Q: What is the target, and where is the site?

A: It is a DUF1128 domain-containing protein from Bacillaceae, possibly just one domain of it. The site is a helical surface mixing acidic and hydrophobic side chains. All structures and outcomes here come from computer predictions rather than measurements.

Q: The target's sequence is: MDLSVKSGENVAFMLEQMQKQMQVVNSGVMKPEDYDIEQYDDLKDLHAYVMKKNHFSVRETEGIIQELSDLRKK

The starting binder, a nanobody, is: QVQLQESGGGLVQAGGSLRLSCAASGNSDLFIRMGWYRQAPGKEREFVAAIWRGGNARYADSVKGRFTISRDNAKNTVYLQMNSLKPEDTAVYYCASFLPLYWGQGTQVTVSS

This is the structural model for those sequences.
């Protein structure tokens, strides 16, 4: 998957990967339609950060969820 | 692991301007979102503005239209341009990075009437 190509498919893919990596279910911030071209590069940065980690404390998970929430389009 | 150094605070008349700077050093993977909080005496620390590495910015309602956040990714430095300052903007301004949360030392901004 070439994440340098900005697309809705890649947004959905990144969110799915983050959800699996963090072991999170039914999160309201994992809706691809809440992110479009203006948020893409910043979502990609957050995705890279999450995929580097093998373990997430409760506090880290909450922080990442808050970052996703704050990143959603207005 | 992360060091945040604020500068640019001071005393200014109401209606005036100041520009705050925050230089960040350490693990650059941790500078995805940077921003500013402020705390007036006897009050809780409150959000002012944040900017992601890609340039998305968010502002508290109380500062929209008066403050502009920007960043220079090559220097890992974030700026807060504060215009049309009011006495209620008087506070210690803290630079922050997020994920994980690190705080700077704070810089005093005092706006006189």
């Amino acid at each position: 998957m070439d994440l340098s190509v900005k697309s809705g498919e890649n947004v959905a893919f990144m969110l799915e990967q983050m959800q699996k990596q963090m072991q999170v279910v039914n999160s309201g911030v994992m809706k691809p339609e809440d992110y479009d071209i203006e948020q893409y590069d910043d979502l990609k940065d957050l995705h890279a950060y999450v995929m580097k980690k093998n373990h997430f404390s409760v506090r880290e998970t909450e922080g990442i969820i808050q970052e996703l929430s704050d990143l959603r389009k207005k | 692991q992360v060091q945040l150094q604020e500068s640019g605070g001071g005393l200014v008349q109401a209606g005036g301007s100041l520009r705050l700077s925050c230089a960040a050093s350490g693990n650059s993977d941790l500078f995805i979102r940077m921003g500013w909080y402020r705390q007036a005496p006897g009050k809780e620390r409150e959000f002012v503005a944040a900017i992601w590495r890609g340039g998305n910015a968010r502002y508290a309602d109380s500062v929209k239209g008066r403050f502009t956040i920007s960043r220079d990714n090559a220097k890992n430095t974030v700026y807060l341009q504060m215009n049309s300052l009011k006495p209620e903007d008087t506070a210690v301004y803290y630079c922050a990075s997020f994920l994980p949360l690190y705080w700077g030392q704070g810089t005093q901004v005092t706006v006189s009437s």

How are they numbered and compared?

A: Numbering is sequential along each chain, not by an antibody scheme. Each round is compared with the running best, initially the starting nanobody.

Q: Estimate whether glutamine in place of the binder's Arg33, in CDR1, improves, impairs or maintains binding.

A: It likely maintains binding, and the running best stays. Arginine forms salt bridges with the target's Glu67 and Asp70, while glutamine hydrogen-bonds to Glu67. The charge appears dispensable.

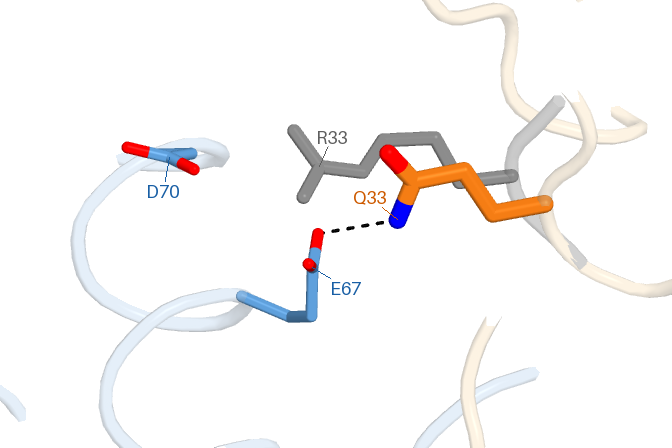
Glutamine (orange) in place of Arg33 (gray), with the target's Glu67 and Asp70 (blue). Each close-up shows one of several predicted models, with close polar atoms joined by dashes; the text goes by what most predictions agree on, which may be fewer bonds.

Q: Would you expect arginine in place of both Gly54 in CDR2 and Phe98 in CDR3 to help the binder engage?

A: No, the pair should hinder engagement and is dropped. Gly54's backbone hydrogen-bonds to the target's Asp42, and Phe98 grazes its Glu67. The variant has no reliable pose, so neither substitution can be singled out.

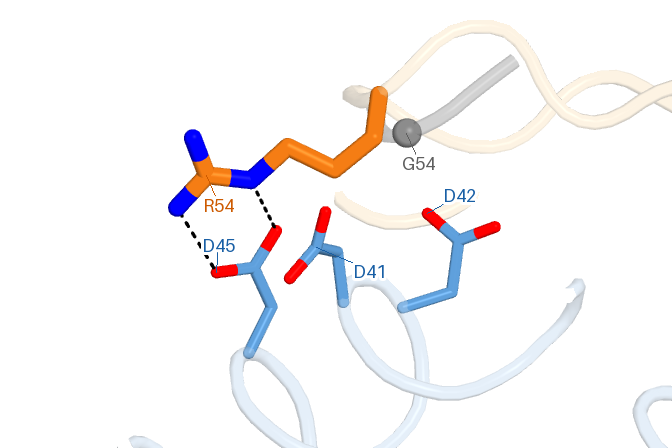
Arginine in place of Gly54, with the target's Asp41, Asp42 and Asp45.

Q: Say what glutamine in place of Asn56 in CDR2, plus alanine in place of Leu99 in CDR3, does to the interaction.

A: The prediction is a much looser interaction, so neither is kept. Asn56 hydrogen-bonds to the target's Asp42 and Glu38 backbone, while Leu99 rests against its Tyr49, Ile64 and Glu67. Lengthening the amide or trimming the leucine could each do harm, but the new pose is too uncertain to tell.

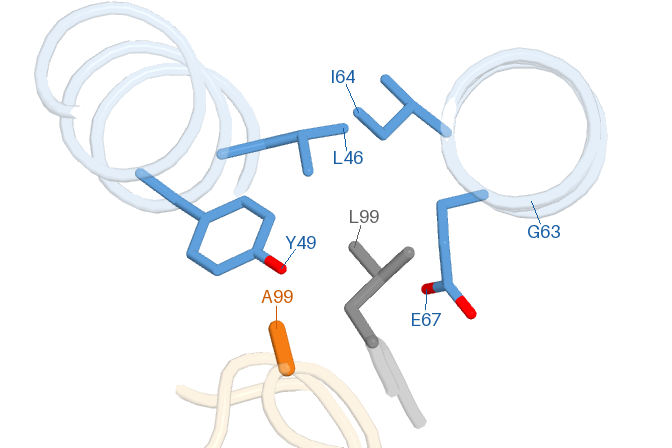
Alanine in place of Leu99, overlaid on the earlier pose, with the target's Leu46, Tyr49, Gly63, Ile64 and Glu67.

Q: What is your estimate for lysine in place of Gly54, on its own?

A: It likely impairs binding severely and is discarded. No dependable pose shows what becomes of the backbone bond to the target's Asp42. A positive charge might seem suited to this acidic patch, but the loop may need glycine's small size or flexibility.

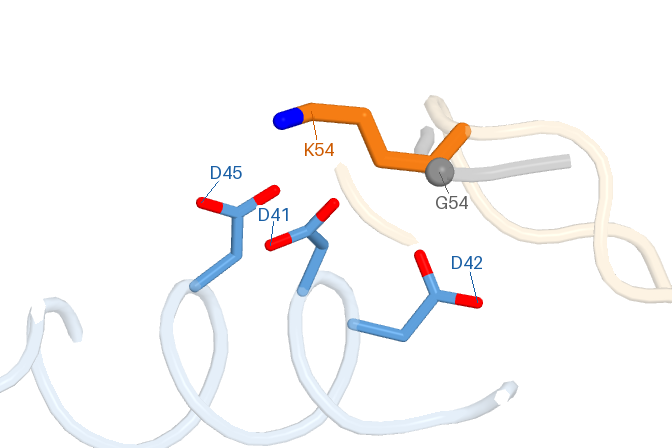
Lysine in place of Gly54, with the target's Asp41, Asp42 and Asp45.

Q: Would you expect leucine in place of Pro100, in CDR3, to help?

A: Yes, it should help greatly, and it becomes the running best. Proline only brushes the target's Tyr49, and leucine makes no lasting contact. Elsewhere, the binder's Asp29, Ile32 and Asn56 gain packing against the target's Tyr49, Leu46 and Leu71, respectively, while Leu99 leaves Glu67. Removing proline's backbone constraint may let the loops settle better.

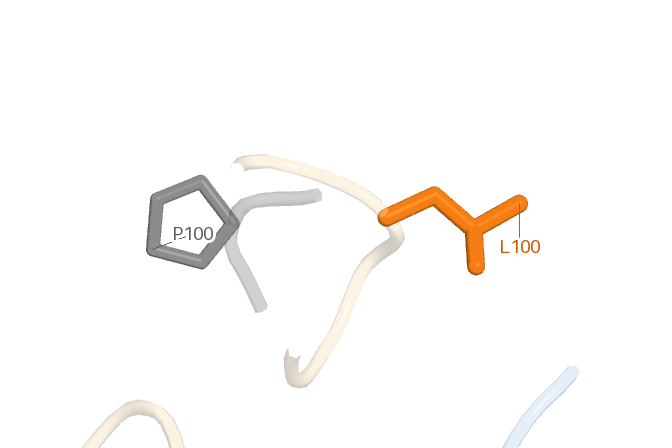
Leucine in place of Pro100, with the old binder overlaid on the new pose.

Q: Say what glycine in place of that Leu100 does.

A: Nothing notable is predicted, so leucine stays. Neither residue touches the target consistently, though the binder's Ile32 loses the target's Leu46. This suggests the earlier gain comes from removing proline rather than adding leucine.

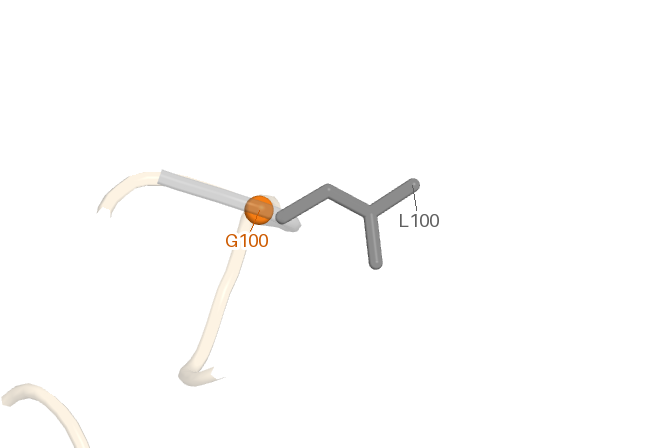
Glycine in place of Leu100, with no target residue close enough to draw.

Q: Estimate the effect of tryptophan in place of Phe98.

A: It likely impairs binding and is set aside. In the running best, Phe98 lies against the target's Leu46, Tyr49 and Glu67, and tryptophan reaches the same residues. The binder's Ile32 loses Leu46, however, so the larger ring may disturb nearby packing.

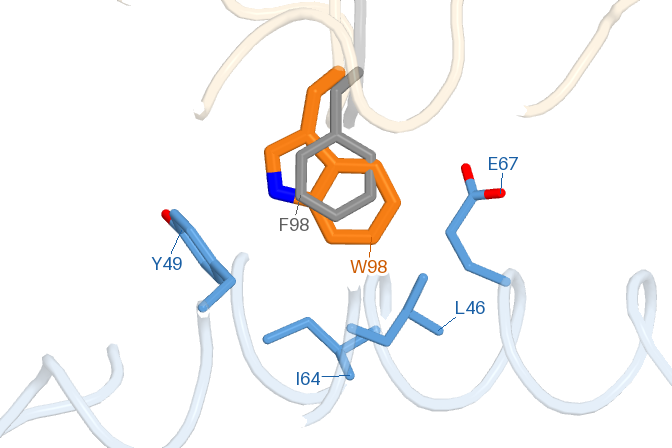
Tryptophan in place of Phe98, with the target's Leu46, Tyr49, Ile64 and Glu67.

Q: Should leucine in place of Arg33 help the binder engage?

A: Yes, it is expected to help, and the running best now carries leucines at 33 and 100. The salt bridges to the target's Glu67 and Asp70 go, but packing against Glu67 remains. The binder's Trp52 trades Asp70 for Leu46 and Glu67, and its Leu30 reaches Tyr49, though Asn56 gives up some contact. A more compact side chain may let its neighbours fit better.

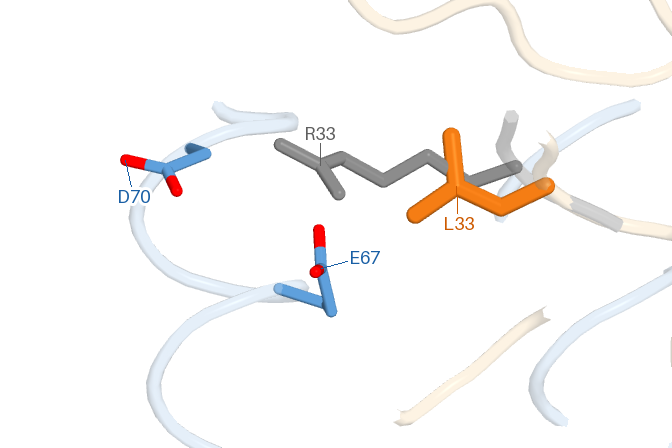
Leucine in place of Arg33, with the target's Glu67 and Asp70.

Q: What does serine in place of Asp29, in CDR1, do to the interaction?

A: It is predicted to loosen it sharply, so aspartate stays. Asp29 forms a salt bridge with the target's Lys52 and leans on its Tyr49. The variant cannot be placed with confidence, but losing that charge pair is a plausible cause.

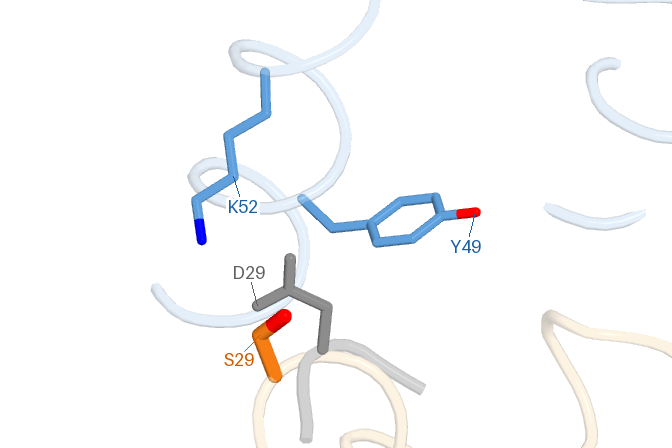
Serine in place of Asp29, overlaid on the earlier pose, with the target's Tyr49 and Lys52.

Q: Estimate how tryptophan in place of Leu101, in CDR3, affects binding.

A: It likely impairs binding and is not kept. Leucine skims the target's Tyr49, whereas tryptophan meets its Arg59. The binder's Leu99 and Asn56 gain contacts, but Leu30 and Phe98 lose Tyr49, and Phe98 also loses Leu46. The new contacts seem a poor trade for that hydrophobic packing.

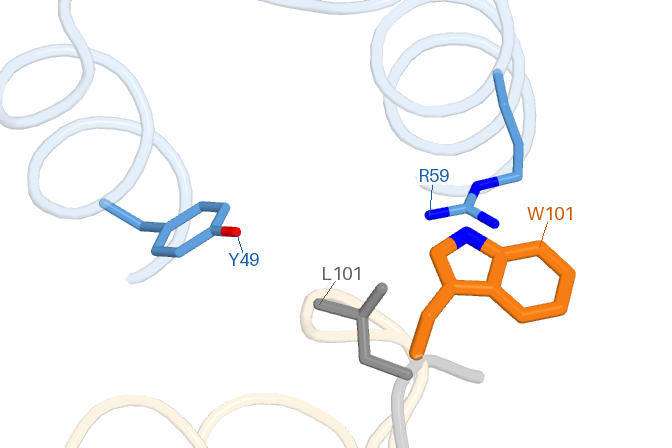
Tryptophan in place of Leu101, with the target's Tyr49 and Arg59.

Q: Would you expect tyrosine in place of Leu99 to help?

A: No, it should hinder engagement badly, and leucine remains. Leucine nestles against the target's Tyr49, Gly63 and Ile64. Tyrosine keeps Gly63 but shifts to Gln66 and Glu67, and the binder's Ile32, Trp52 and Asn56 change partners or lose them. The ring is probably too bulky for this spot.

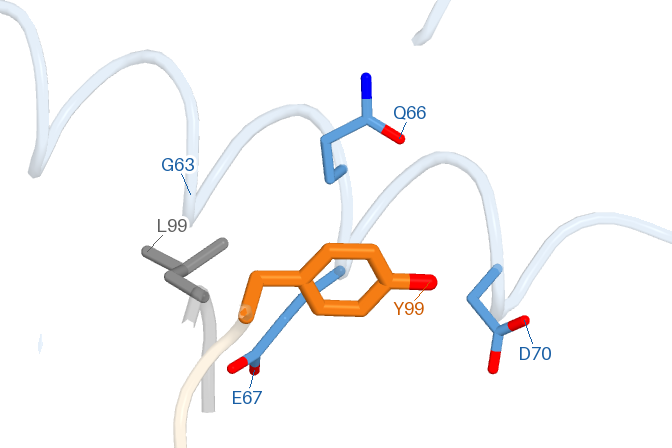
Tyrosine in place of Leu99, with the old binder overlaid on the new pose and the target's Gly63, Gln66, Glu67 and Asp70.

Q: Say what proline in place of Ile32, in CDR1, does.

A: The modelled interaction loosens greatly, so isoleucine stays. Isoleucine touches the target's Asp45, Leu46 and Tyr49, while proline reaches only Asp45. Besides offering less hydrophobic reach, proline lacks a backbone NH and may distort the loop.

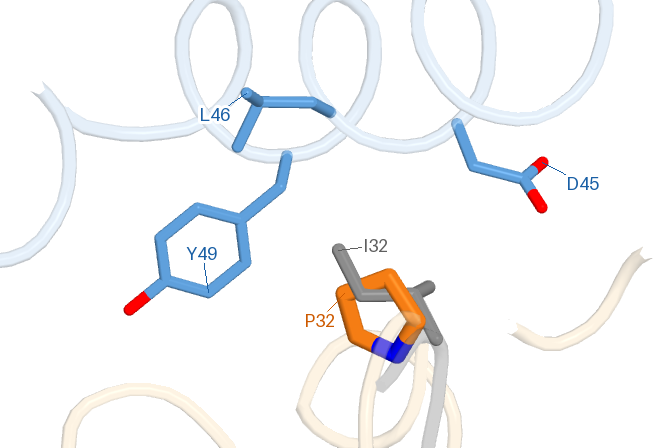
Proline in place of Ile32, with the target's Asp45, Leu46 and Tyr49.

Q: What is your estimate for asparagine in place of Leu33, with glutamine in place of Gly55 in CDR2?

A: The pair likely maintains binding, leaving the running best unchanged. Asparagine swaps packing on the target's Glu67 for a hydrogen bond, and position 55 hardly meets Asp42 either way. The binder's Leu30 loses Tyr49, and its Arg58 loses a salt bridge to Glu67. Both substitutions look tolerable, though their effects could cancel.

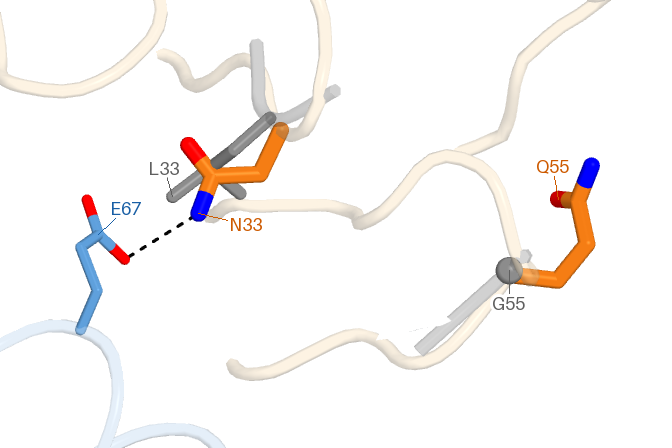
Asparagine in place of Leu33 and glutamine in place of Gly55, with the target's Glu67.

Q: Would you expect leucine in place of Phe31 in CDR1, with glycine in place of Leu100, to help?

A: Yes, the pair should help, and it joins Leu33 in the running best. Neither position holds a stable contact before or after, so contacts do not explain the gain. Gly100 alone made little difference in an earlier design, which hints at Leu31, but that substitution is not tested alone.

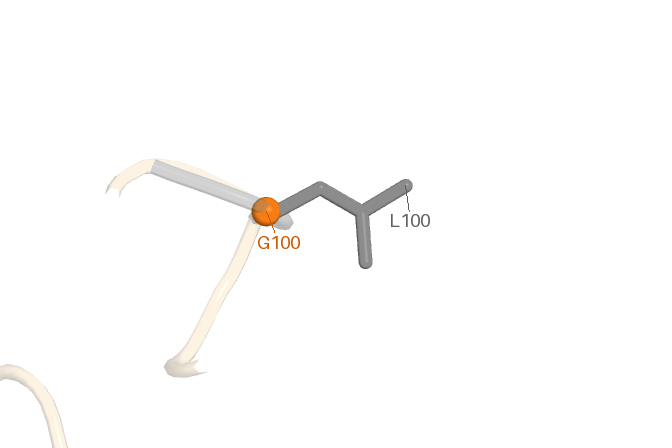
Glycine in place of Leu100, with no target residue near enough to show.

Q: What does methionine in place of Phe98 do to the interaction?

A: It is expected to loosen it greatly and is dropped. Phenylalanine spans the target's Leu46 and Tyr49, but methionine keeps only Tyr49, and the binder's Leu99 slips from Tyr49 to Glu67. With tryptophan also scoring poorly, the patch seems to prefer a ring of phenylalanine's size.

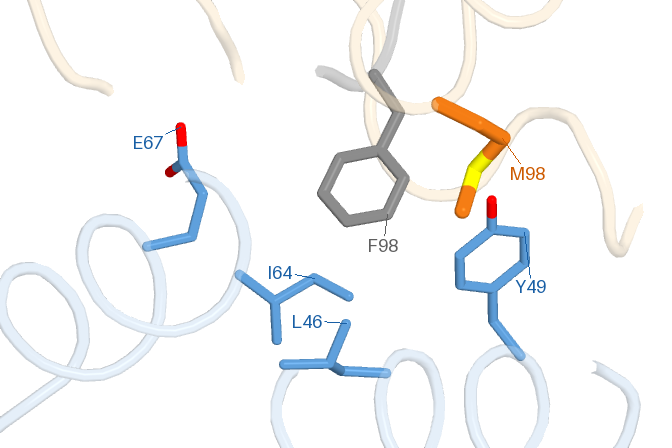
Methionine in place of Phe98, with the target's Leu46, Tyr49, Ile64 and Glu67.

Q: Estimate the effect of phenylalanine in place of Leu99.

A: It likely impairs binding severely, so leucine stays. The ring keeps the target's Gly63 and Ile64 and adds Glu60 and Glu67, but loses Tyr49. Tyrosine loses Tyr49 too, suggesting that leucine's shape suits this spot better than an aromatic ring.

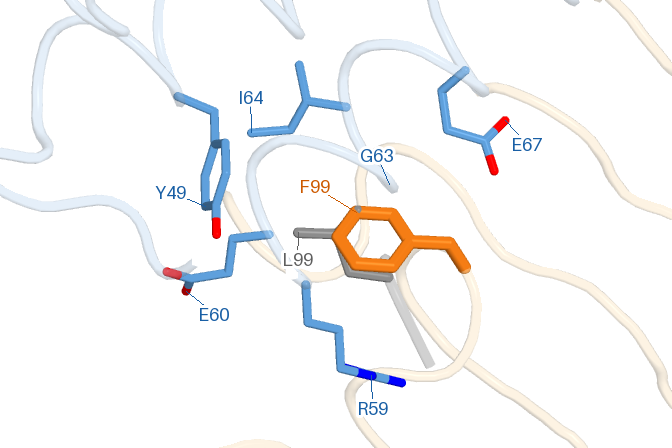
Phenylalanine in place of Leu99, with the target's Tyr49, Glu60, Gly63, Ile64 and Glu67.

Q: Should tryptophan in place of Leu30, in CDR1, help?

A: No, it should hinder engagement and is left out. Both side chains rest on the target's Tyr49, and the binder's Ile32 even gains Leu46, so the contacts leave the decline unexplained.

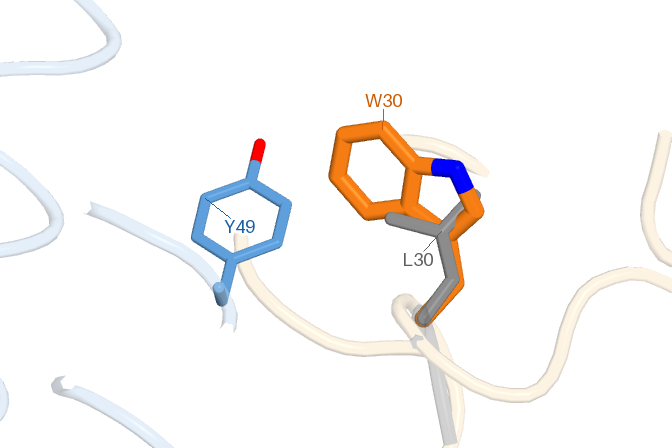
Tryptophan in place of Leu30, with the target's Tyr49.

Q: Say what aspartate in place of Asn56 does.

A: It is predicted to loosen the interaction drastically, so asparagine remains. Asn56 hydrogen-bonds to the target's Asp42 and Glu38 backbone and touches its Leu71. Aspartate loses all this and puts a negative charge beside Asp42. Repulsion and the missing amide donor probably both contribute.

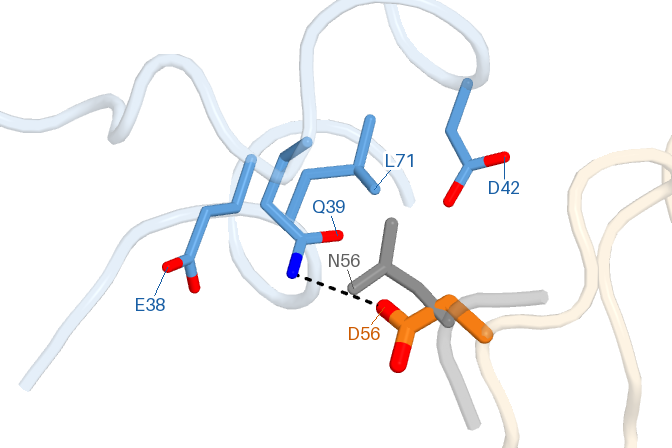
Aspartate in place of Asn56, with the target's Glu38, Gln39, Asp42 and Leu71.

Q: What is your estimate for alanine in place of Leu33?

A: It likely impairs binding, and leucine is kept. Alanine loses the packing against the target's Glu67, although the binder's Phe98 picks up that residue. Position 33 apparently benefits from enough length to reach Glu67.

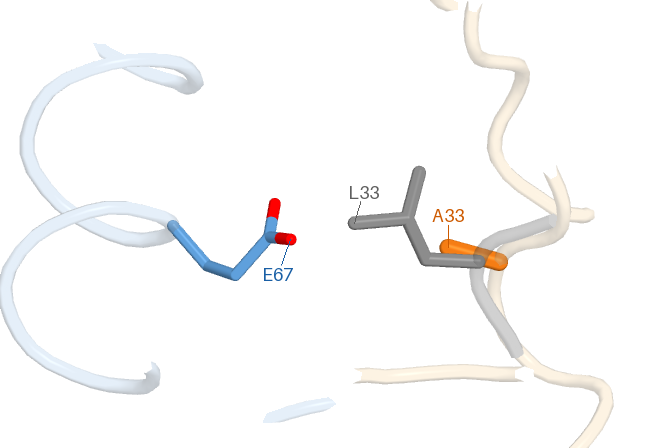
Alanine in place of Leu33, with the target's Glu67.

Q: Which design is best overall?

A: The one with leucine in place of Phe31, leucine in place of Arg33 and glycine in place of Pro100. It is predicted to bind far better than the start, with a confidently modelled interface.

Its sequence is: QVQLQESGGGLVQAGGSLRLSCAASGNSDLLILMGWYRQAPGKEREFVAAIWRGGNARYADSVKGRFTISRDNAKNTVYLQMNSLKPEDTAVYYCASFLGLYWGQGTQVTVSS

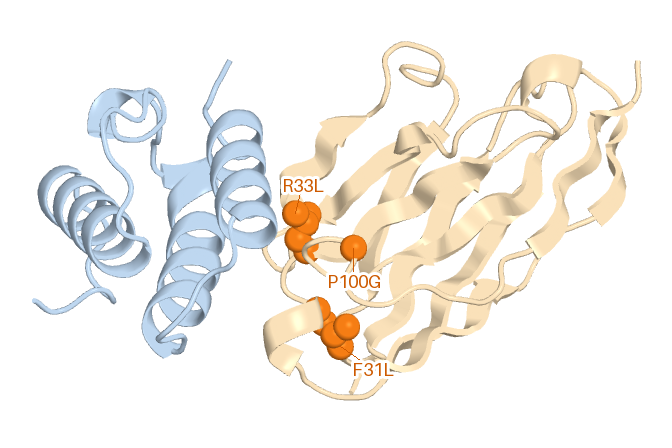
The final complex, with the target pale blue, the binder pale orange and side chains that differ from the start as orange spheres.

Q: What does this target want from a binder?

A: The predictions favor close-fitting hydrophobic side chains: Phe98 against the target's Leu46 and Tyr49, Leu99 against its Tyr49, Gly63 and Ile64, Leu30 on its Tyr49, and Ile32 beside its Asp45. Position 33 suits a medium-sized side chain reaching the target's Glu67, with no charge needed.

They also favor specific polar partners: Asp29 for the target's Lys52, Gly54 and the neutral amide of Asn56 for its Asp42. The binder's Trp52 packs across Asp42, Leu46, Glu67 and Leu71, while its Arg53 pairs with Asp45 and Arg58 with Glu67 and Asp70, though none of these is varied.

They disfavor proline at binder positions 32 and 100, tryptophan at 30, 98 and 101, methionine at 98, aromatic rings at 99, alanine at 33, serine at 29, lysine at 54 and a negative charge at 56.